# Mutating a minibinder against an EthD domain protein

The target was an EthD domain-containing protein from the bacterial order Hyphomicrobiales. Its binding site combined a largely hydrophobic surface of helices and strands with a proline-rich loop carrying an aspartate.

Target sequence: MSTKLVVMYPKPADPAQFDSYFRGTHAPLVAKMPGLRSSSFGPVSGPDGGEGPYFWIFVGTWDSKDALGAALSSPEGQTAVADIPNYSPDAPTIAVIDSTDV

The binder, 78 residues long, met this site with its first helix.

Starting sequence: SAQKRAEAAVELFLQILMILVEILEGKSPEAMELFDKEREELLEKYLNDPDVRAKVSEEKLREIFEKARERLKELLAQ

Predicted starting complex, target first:
Amino acid sequence: MSTKLVVMYPKPADPAQFDSYFRGTHAPLVAKMPGLRSSSFGPVSGPDGGEGPYFWIFVGTWDSKDALGAALSSPEGQTAVADIPNYSPDAPTIAVIDSTDV
Amino acid sequence: SAQKRAEAAVELFLQILMILVEILEGKSPEAMELFDKEREELLEKYLNDPDVRAKVSEEKLREIFEKARERLKELLAQ
């Protein structure tokens, strides 16, 4: 039983700049968020290898909704969220999963 | 553009607040208090950002953030 935060980004004007900034600046900020158990991220493609419905997806995992809430309201969480417009000028779509691992 | 960046930041902020409201199980007064605190911090950031201020007036920035507050109020009233 876990909670996942999914952040789905639209295609930016400069995909190479997005990739470089996310990996070099944003991901280190995310790593400081309290309670983060694991994360994964990267570019997205459709089933034919072409463009997918999003350009990039981040998935972070916490033990519970309460742990996610504590992370999002923490100074580290606020810093990570506030950084997003620096590399994604269009707002991402955010979803929360009540996750069952099998 | 700087205005598009500010609008995207507000939309992102609203999404985060809605997640926190769900965790708080829909308690409006706590959500509005949290929103107002976060709004003041973010607005001050953009008011002091020279790239944003070159393209977007203080009045327009305040209008964008106030509209976000009204939208949250409407969502919480449902």

All structures and binding outcomes here were computed, and none was checked by experiment. Each variant was made from the best design so far, the baseline, and compared with it. Mutations always refer to the binder.

## p.Lys4Arg and p.Glu22Gln

Binder Lys4 formed a salt bridge with target Asp90, while Glu22 had no lasting contact with the target. The prediction for p.Lys4Arg with p.Glu22Gln: essentially no change in binding.

Arg4 kept the bridge, and Gln22 only grazed target Lys65. Either positive side chain seemed to suit the aspartate, and the starting design remained the baseline.

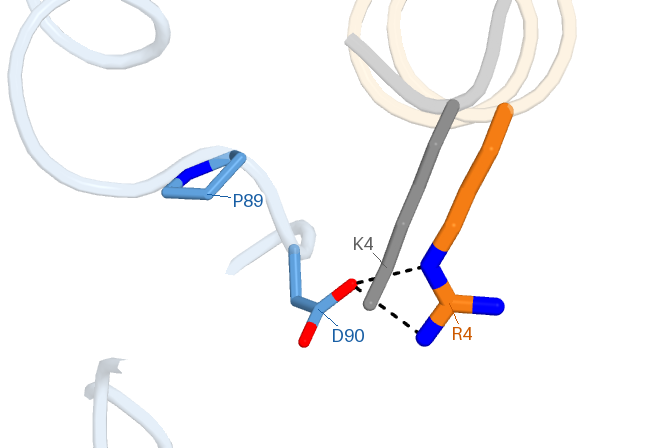
The p.Lys4Arg mutation, with the old side chain gray, the new one orange, and target Pro89 and Asp90 blue. Only one of the repeated predictions is pictured each time, with dashes for its possible hydrogen bonds; the discussion ignores those that don't recur across predictions.

## p.Ala9Lys and p.Leu12Ile

Binder Ala9 brushed target Pro85, and Leu12 lay against target Val81, Ile84, Pro85 and Pro92. With p.Ala9Lys and p.Leu12Ile present, the binder's hold was predicted to tighten greatly, and both were carried forward.

Lys9 still hardly reached Pro85. Ile12 kept the leucine's partners except Val81, while binder Phe13 gained target Val81 and Ala82, and Ile16 gained target Leu72. Isoleucine branches closer to the backbone and may have seated the helix better, although neither mutation was tested alone.

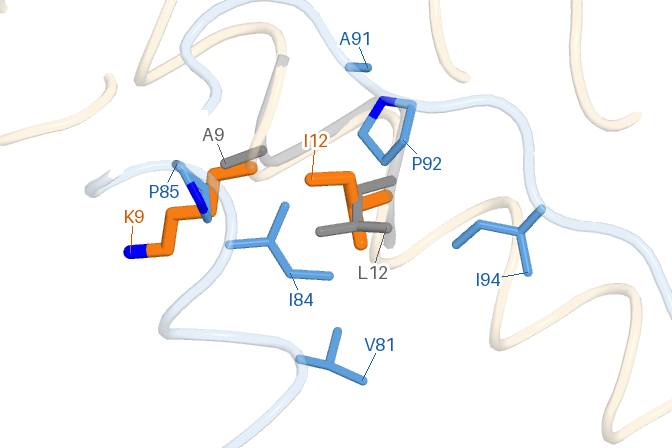
The p.Leu12Ile and p.Ala9Lys mutations near target Val81, Ile84, Pro85 and Pro92.

## p.Glu11Gln

Binder Glu11 rested on target Ala91. The modelled effect of p.Glu11Gln on binding was neutral, so the baseline stood.

Gln11 made the same contact. An alanine offers no charge to pair with, which may explain why the glutamate's charge was dispensable.

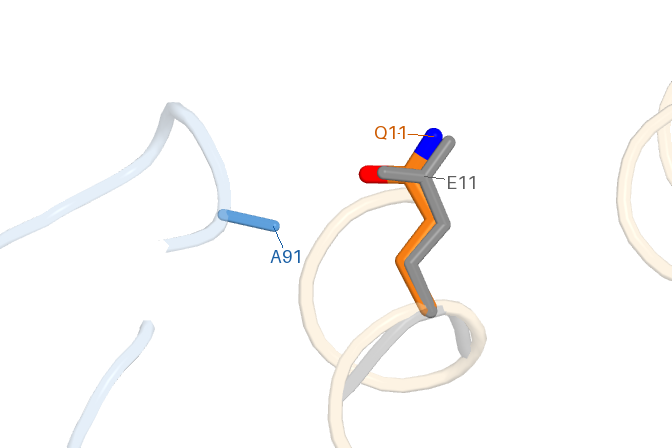
The p.Glu11Gln mutation beside target Ala91.

## p.Lys4Gly and p.Phe13Trp

Binder Lys4 touched target Pro89 and paired with Asp90, while Phe13 covered target Val81 and Ala82. The computed result for p.Lys4Gly with p.Phe13Trp: about the same binding, with neither kept.

Gly4 lost the salt bridge, and Trp13 extended to target Gln78. Either the bridge mattered little or gains elsewhere offset its loss.

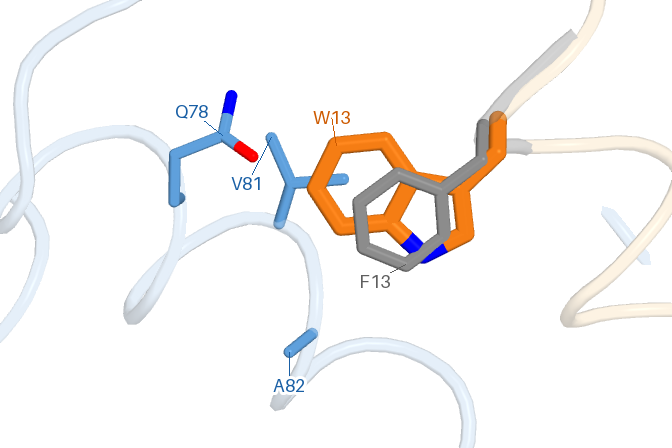
The p.Phe13Trp mutation with target Gln78, Val81 and Ala82.

## p.Arg5Val and p.Lys9Leu

Binder Arg5 hydrogen-bonded to the backbone of target Pro85 and Asn86 and leaned on Pro89; Lys9 just reached Pro85. Given p.Arg5Val and p.Lys9Leu, the hold was expected to loosen, and the pair was dropped.

Both new side chains settled against Pro85, but valine's cannot donate hydrogen bonds. The added hydrophobic contact probably failed to replace arginine's grip on the backbone.

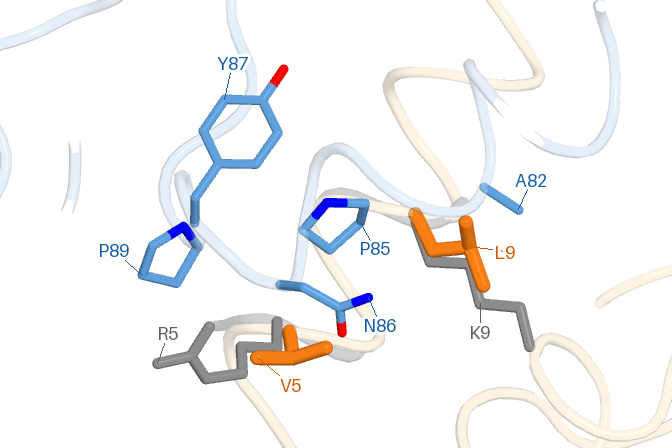
The p.Arg5Val and p.Lys9Leu mutations near target Pro85, Asn86 and Pro89.

## p.Phe13Gln

The ring of binder Phe13 sat on target Val81 and Ala82. The predicted effect of p.Phe13Gln was strongly positive, and this variant became the baseline.

Gln13 only skimmed Val81, so the contacts did not explain the gain. One possibility is that a flexible polar side chain suited this edge of the site better than a bulky ring.

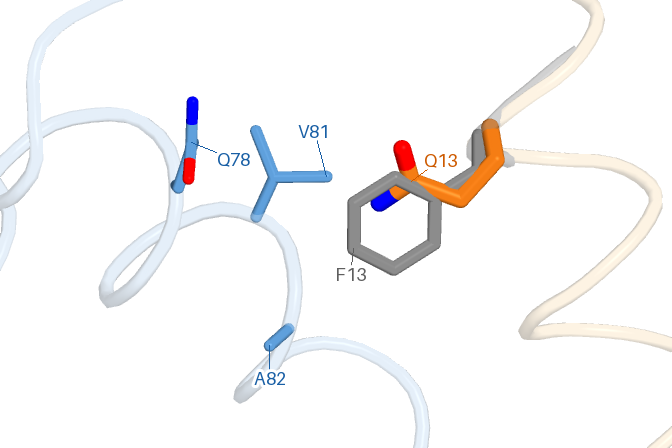
The p.Phe13Gln mutation facing target Gln78, Val81 and Ala82.

## p.Glu11Gln with Gln13 in place

Binder Glu11 still touched target Ala91 when p.Glu11Gln was tried on the new baseline. The prediction: no real change in binding.

Gln11 again kept that contact, supporting the idea that the charge contributed little. The baseline retained Glu11.

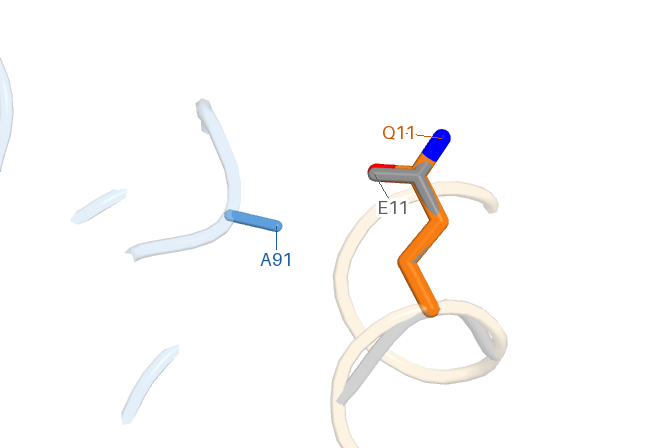
The p.Glu11Gln mutation next to target Ala91.

## p.Arg5Leu and p.Ile23Met

Binder Arg5 bonded to the target backbone at Pro85 and Asn86, and Ile23 met target Lys65 and Leu68. With p.Arg5Leu and p.Ile23Met in place, the modelled hold loosened sharply, and neither was kept.

Met23 preserved the isoleucine's contacts, whereas binder Leu5 lay on target Pro85 and Pro89 without hydrogen bonds. Their loss was the likelier cause, as with valine, though methionine may have added to the cost.

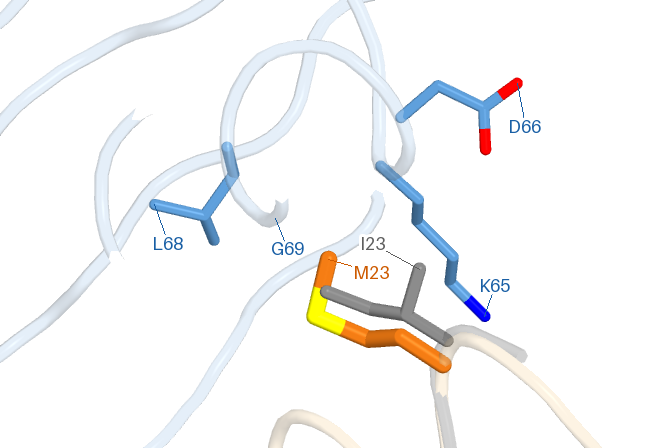
The p.Ile23Met mutation among target Lys65, Asp66, Leu68 and Gly69.

## p.Ile12Val and p.Ile19Val

Binder Ile12 nestled against target Ile84, Pro85 and Pro92, and Ile19 against Ile94 and Val96 on a target strand. The computed effect of p.Ile12Val with p.Ile19Val was strongly negative, so both isoleucines stayed.

Val12 traded Pro85 for target Ala91, Val19 lost Ile94, and binder Arg5 lost its bond to target Asn86. Valine is one carbon smaller and probably underfilled one or both positions.

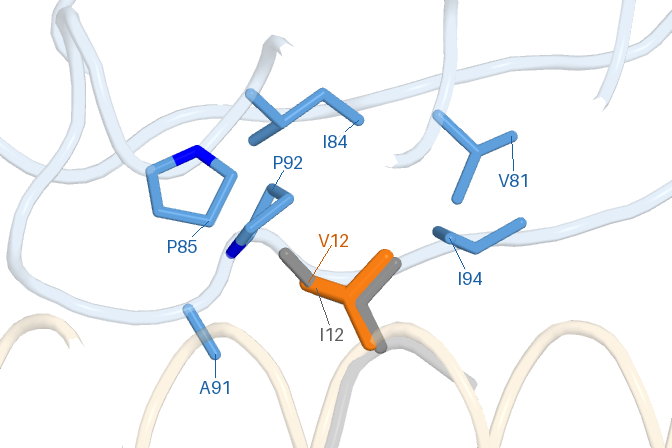
The p.Ile12Val mutation near target Ile84, Pro85, Ala91 and Pro92.

## p.Ile19Leu

Binder Ile19 spanned target Ile94 and Val96. The prediction for p.Ile19Leu: a worse binder, which was set aside.

Leu19 reached only Val96. Since leucine and isoleucine are the same size, the position of the branch probably decided whether the side chain could also meet Ile94.

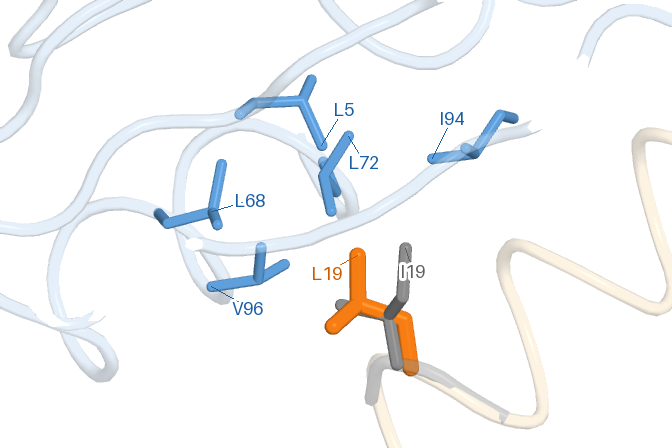
The p.Ile19Leu mutation with target Leu5, Leu68, Leu72, Ile94 and Val96.

## p.Phe65Ala and p.Leu72Phe

Phe65 and Leu72, in the binder's fourth helix, made no consistent contact with the target. Once p.Phe65Ala and p.Leu72Phe were present, the predicted hold tightened, and both joined the baseline.

Neither new residue engaged the target, so contacts offered no explanation. The pair may have altered the binder's own packing in a way that supported the first helix.

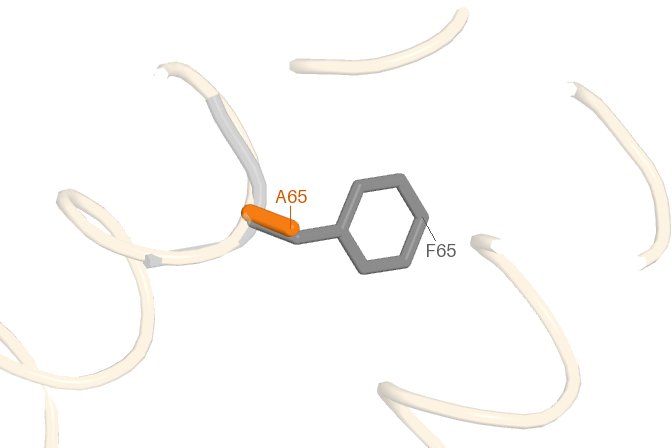
The p.Phe65Ala mutation, with no target residue near enough to draw.

## p.Ala8Leu

The small side chain of binder Ala8 touched target Ala91. The modelled effect of p.Ala8Leu was negative, and alanine stayed.

Leu8 reached target Pro85, Pro89 and Asp90 as well as Ala91. However, binder Lys4 lost its salt bridge, and Arg5 its hydrogen bond to Pro85. The extra bulk apparently disturbed its neighbours' polar contacts.

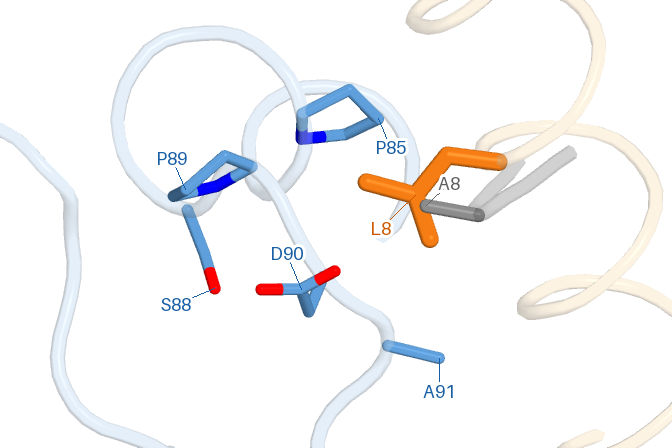
The p.Ala8Leu mutation against target Pro85, Pro89, Asp90 and Ala91.

## p.Ile12Lys and p.Leu20Lys

Binder Ile12 sat among target Ile84, Pro85 and Pro92, while Leu20 covered target Gly69 and Leu72. The computed verdict on p.Ile12Lys with p.Leu20Lys: a far worse binder, which was discarded.

The variant could not be placed reliably on the target. Burying charges against nonpolar surfaces is costly, which was the likely trouble at one or both positions.

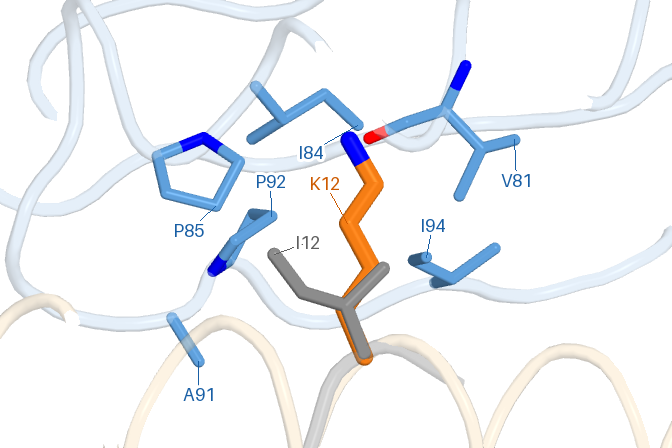
The p.Ile12Lys mutation, laid onto the baseline's pose, near target Ile84, Pro85 and Pro92.

## p.Ile19Leu and p.Ile23Ser

Binder Ile19 contacted target Ile94 and Val96, and Ile23 leaned on target Lys65. With p.Ile19Leu and p.Ile23Ser together, the hold was predicted to loosen greatly, leaving the baseline unchanged.

Leu19 again missed Ile94, Ser23 merely brushed target Lys65 and Asp66, and binder Arg5 lost its bond to target Asn86. The drop exceeded that of p.Ile19Leu alone, albeit on a different baseline, suggesting that hydrophobic bulk at position 23 mattered too.

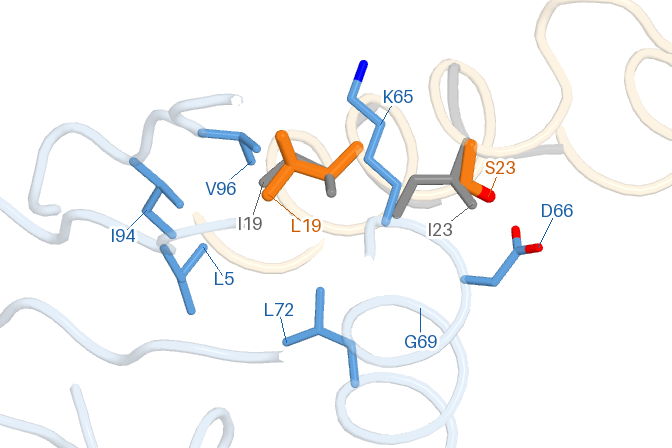
The p.Ile19Leu and p.Ile23Ser mutations with target Lys65, Asp66, Ile94 and Val96.

## p.Glu11Phe and p.Ile12Phe

Binder Glu11 lay on target Ala91, and Ile12 on target Ile84, Pro85 and Pro92. The expected effect of p.Glu11Phe with p.Ile12Phe was severely negative, and neither was adopted.

No trustworthy bound arrangement emerged, so the new contacts were unknown. A ring may have been too large for position 12, but position 11 could have shared the blame.

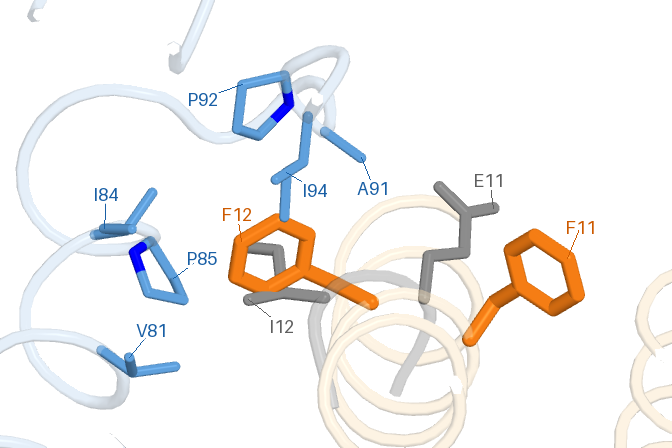
The p.Ile12Phe and p.Glu11Phe mutations with target Ile84, Pro85, Ala91 and Pro92.

## p.Ala8Leu and p.Lys9Leu

Binder Ala8 met target Ala91, while Lys9 grazed target Pro85. The prediction for p.Ala8Leu with p.Lys9Leu: a worse binder, so the baseline held.

Leu8 spread across the target loop and Leu9 found target Ala82, but binder Arg5 lost its backbone bonds to Pro85 and Asn86. Because p.Ala8Leu had fared similarly alone, crowding at position 8 was the simplest reading.

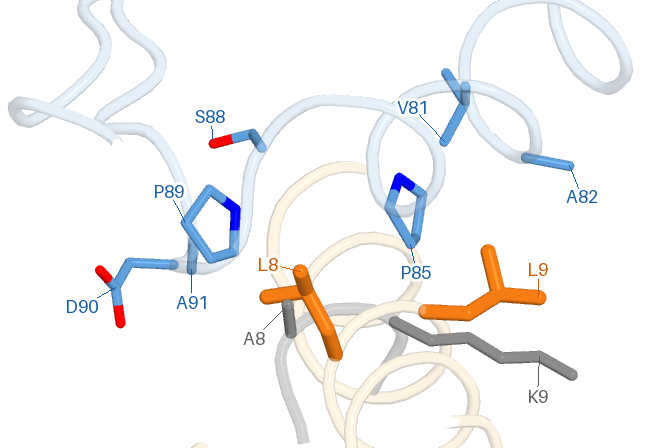
The p.Ala8Leu and p.Lys9Leu mutations near target Ala82, Pro85, Pro89 and Ala91.

## p.Ala8Leu and p.Lys9Arg

The same binder residues changed here: Ala8, on target Ala91, and Lys9, at the fringe of target Pro85. With p.Ala8Leu and p.Lys9Arg present, the computed hold loosened, and both were dropped.

Leu8 pressed on target Pro85, Asp90 and Ala91, while Arg9 scarcely reached target Ala82 and Pro85. Binder Arg5 again lost its backbone bonds, so the cost seemed to follow Leu8 whichever neighbour was tried.

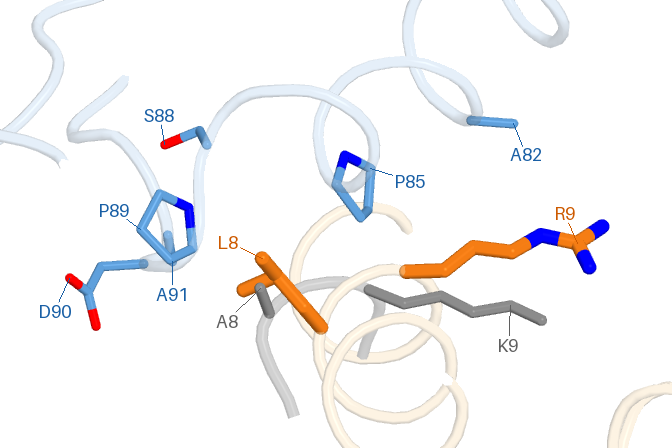
The p.Ala8Leu and p.Lys9Arg mutations near target Ala82, Pro85, Asp90 and Ala91.

## p.Ile12Pro and p.Leu20Phe

Binder Ile12 fitted against target Ile84, Pro85 and Pro92, and Leu20 against target Gly69 and Leu72. The predicted effect of p.Ile12Pro with p.Leu20Phe was strongly negative, and the variant went no further.

Its placement on the target was uncertain. Proline lacks the backbone amide hydrogen that a helix relies on and probably distorted the binding helix; any effect of Phe20 could not be separated out.

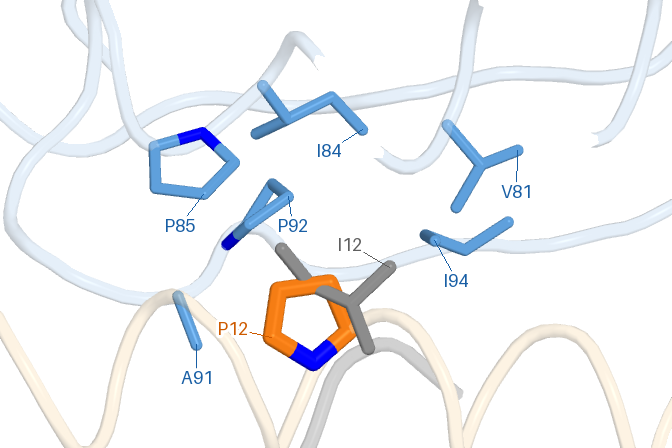
The p.Ile12Pro mutation with target Ile84, Pro85 and Pro92.

## p.Lys4Ile and p.Gln13Tyr

Binder Lys4 touched target Pro89 and bridged to Asp90, while Gln13 skimmed target Val81. The modelled result for p.Lys4Ile with p.Gln13Tyr: a far worse binder, which was not kept.

Ile4 put a nonpolar group against Asp90, and Tyr13 returned a ring to Val81. Glycine at position 4 had been tolerated alongside Trp13, and removing Phe13 had helped greatly, so the ring was the stronger suspect, though both mutations may have contributed.

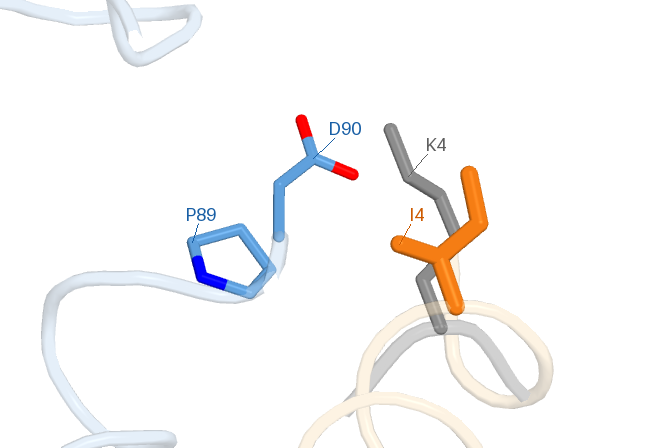
The p.Lys4Ile mutation beside target Pro89 and Asp90.

## The final design

The best design was the variant that added p.Phe65Ala and p.Leu72Phe to p.Ala9Lys, p.Leu12Ile and p.Phe13Gln. It was predicted to bind far better than the start, with a confidently modelled interface.

Final sequence: SAQKRAEAKVEIQLQILMILVEILEGKSPEAMELFDKEREELLEKYLNDPDVRAKVSEEKLREIAEKARERFKELLAQ

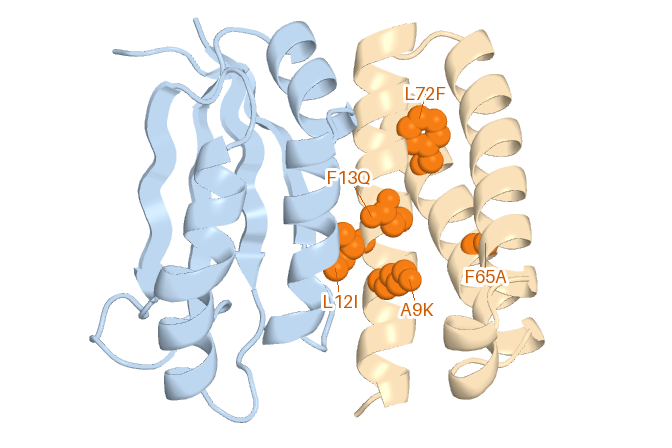
The final complex, with the target pale blue, the binder pale orange and side chains that differ from the start as orange spheres.

## What this target wanted from a binder

The predictions favored a helix with a closely fitted aliphatic face. Binder Ile12 met target Ile84, Pro85 and Pro92, and Ile19 spanned target Ile94 and Val96. Ile16 on target Val81, Leu20 on target Gly69 and Leu72, and Ile23 on target Lys65 completed that face.

Beside it, they favored polar contacts with the target backbone, especially from binder Arg5 to Pro85 and Asn86, with a small Ala8 apparently leaving room. Binder Gln15 bonded to the backbone of target Pro92 and Ile94, though like Ile16 it was never varied. Lysine or arginine at position 4 paired with target Asp90, with less certain benefit. Position 11 accepted glutamate or glutamine, and position 13 did best with glutamine. Away from the interface, binder Ala65 and Phe72 helped as a pair.

The clearest things to avoid, according to the predictions, were leucine at position 8 or 19 and an aromatic ring at 13. Paired mutations also argued against hydrophobic replacements for Arg5, serine at 23, lysine or phenylalanine at 20, and smaller, charged, aromatic or helix-breaking residues at 12. Added contact was not enough to improve predicted binding when it displaced the hydrogen bonds already there.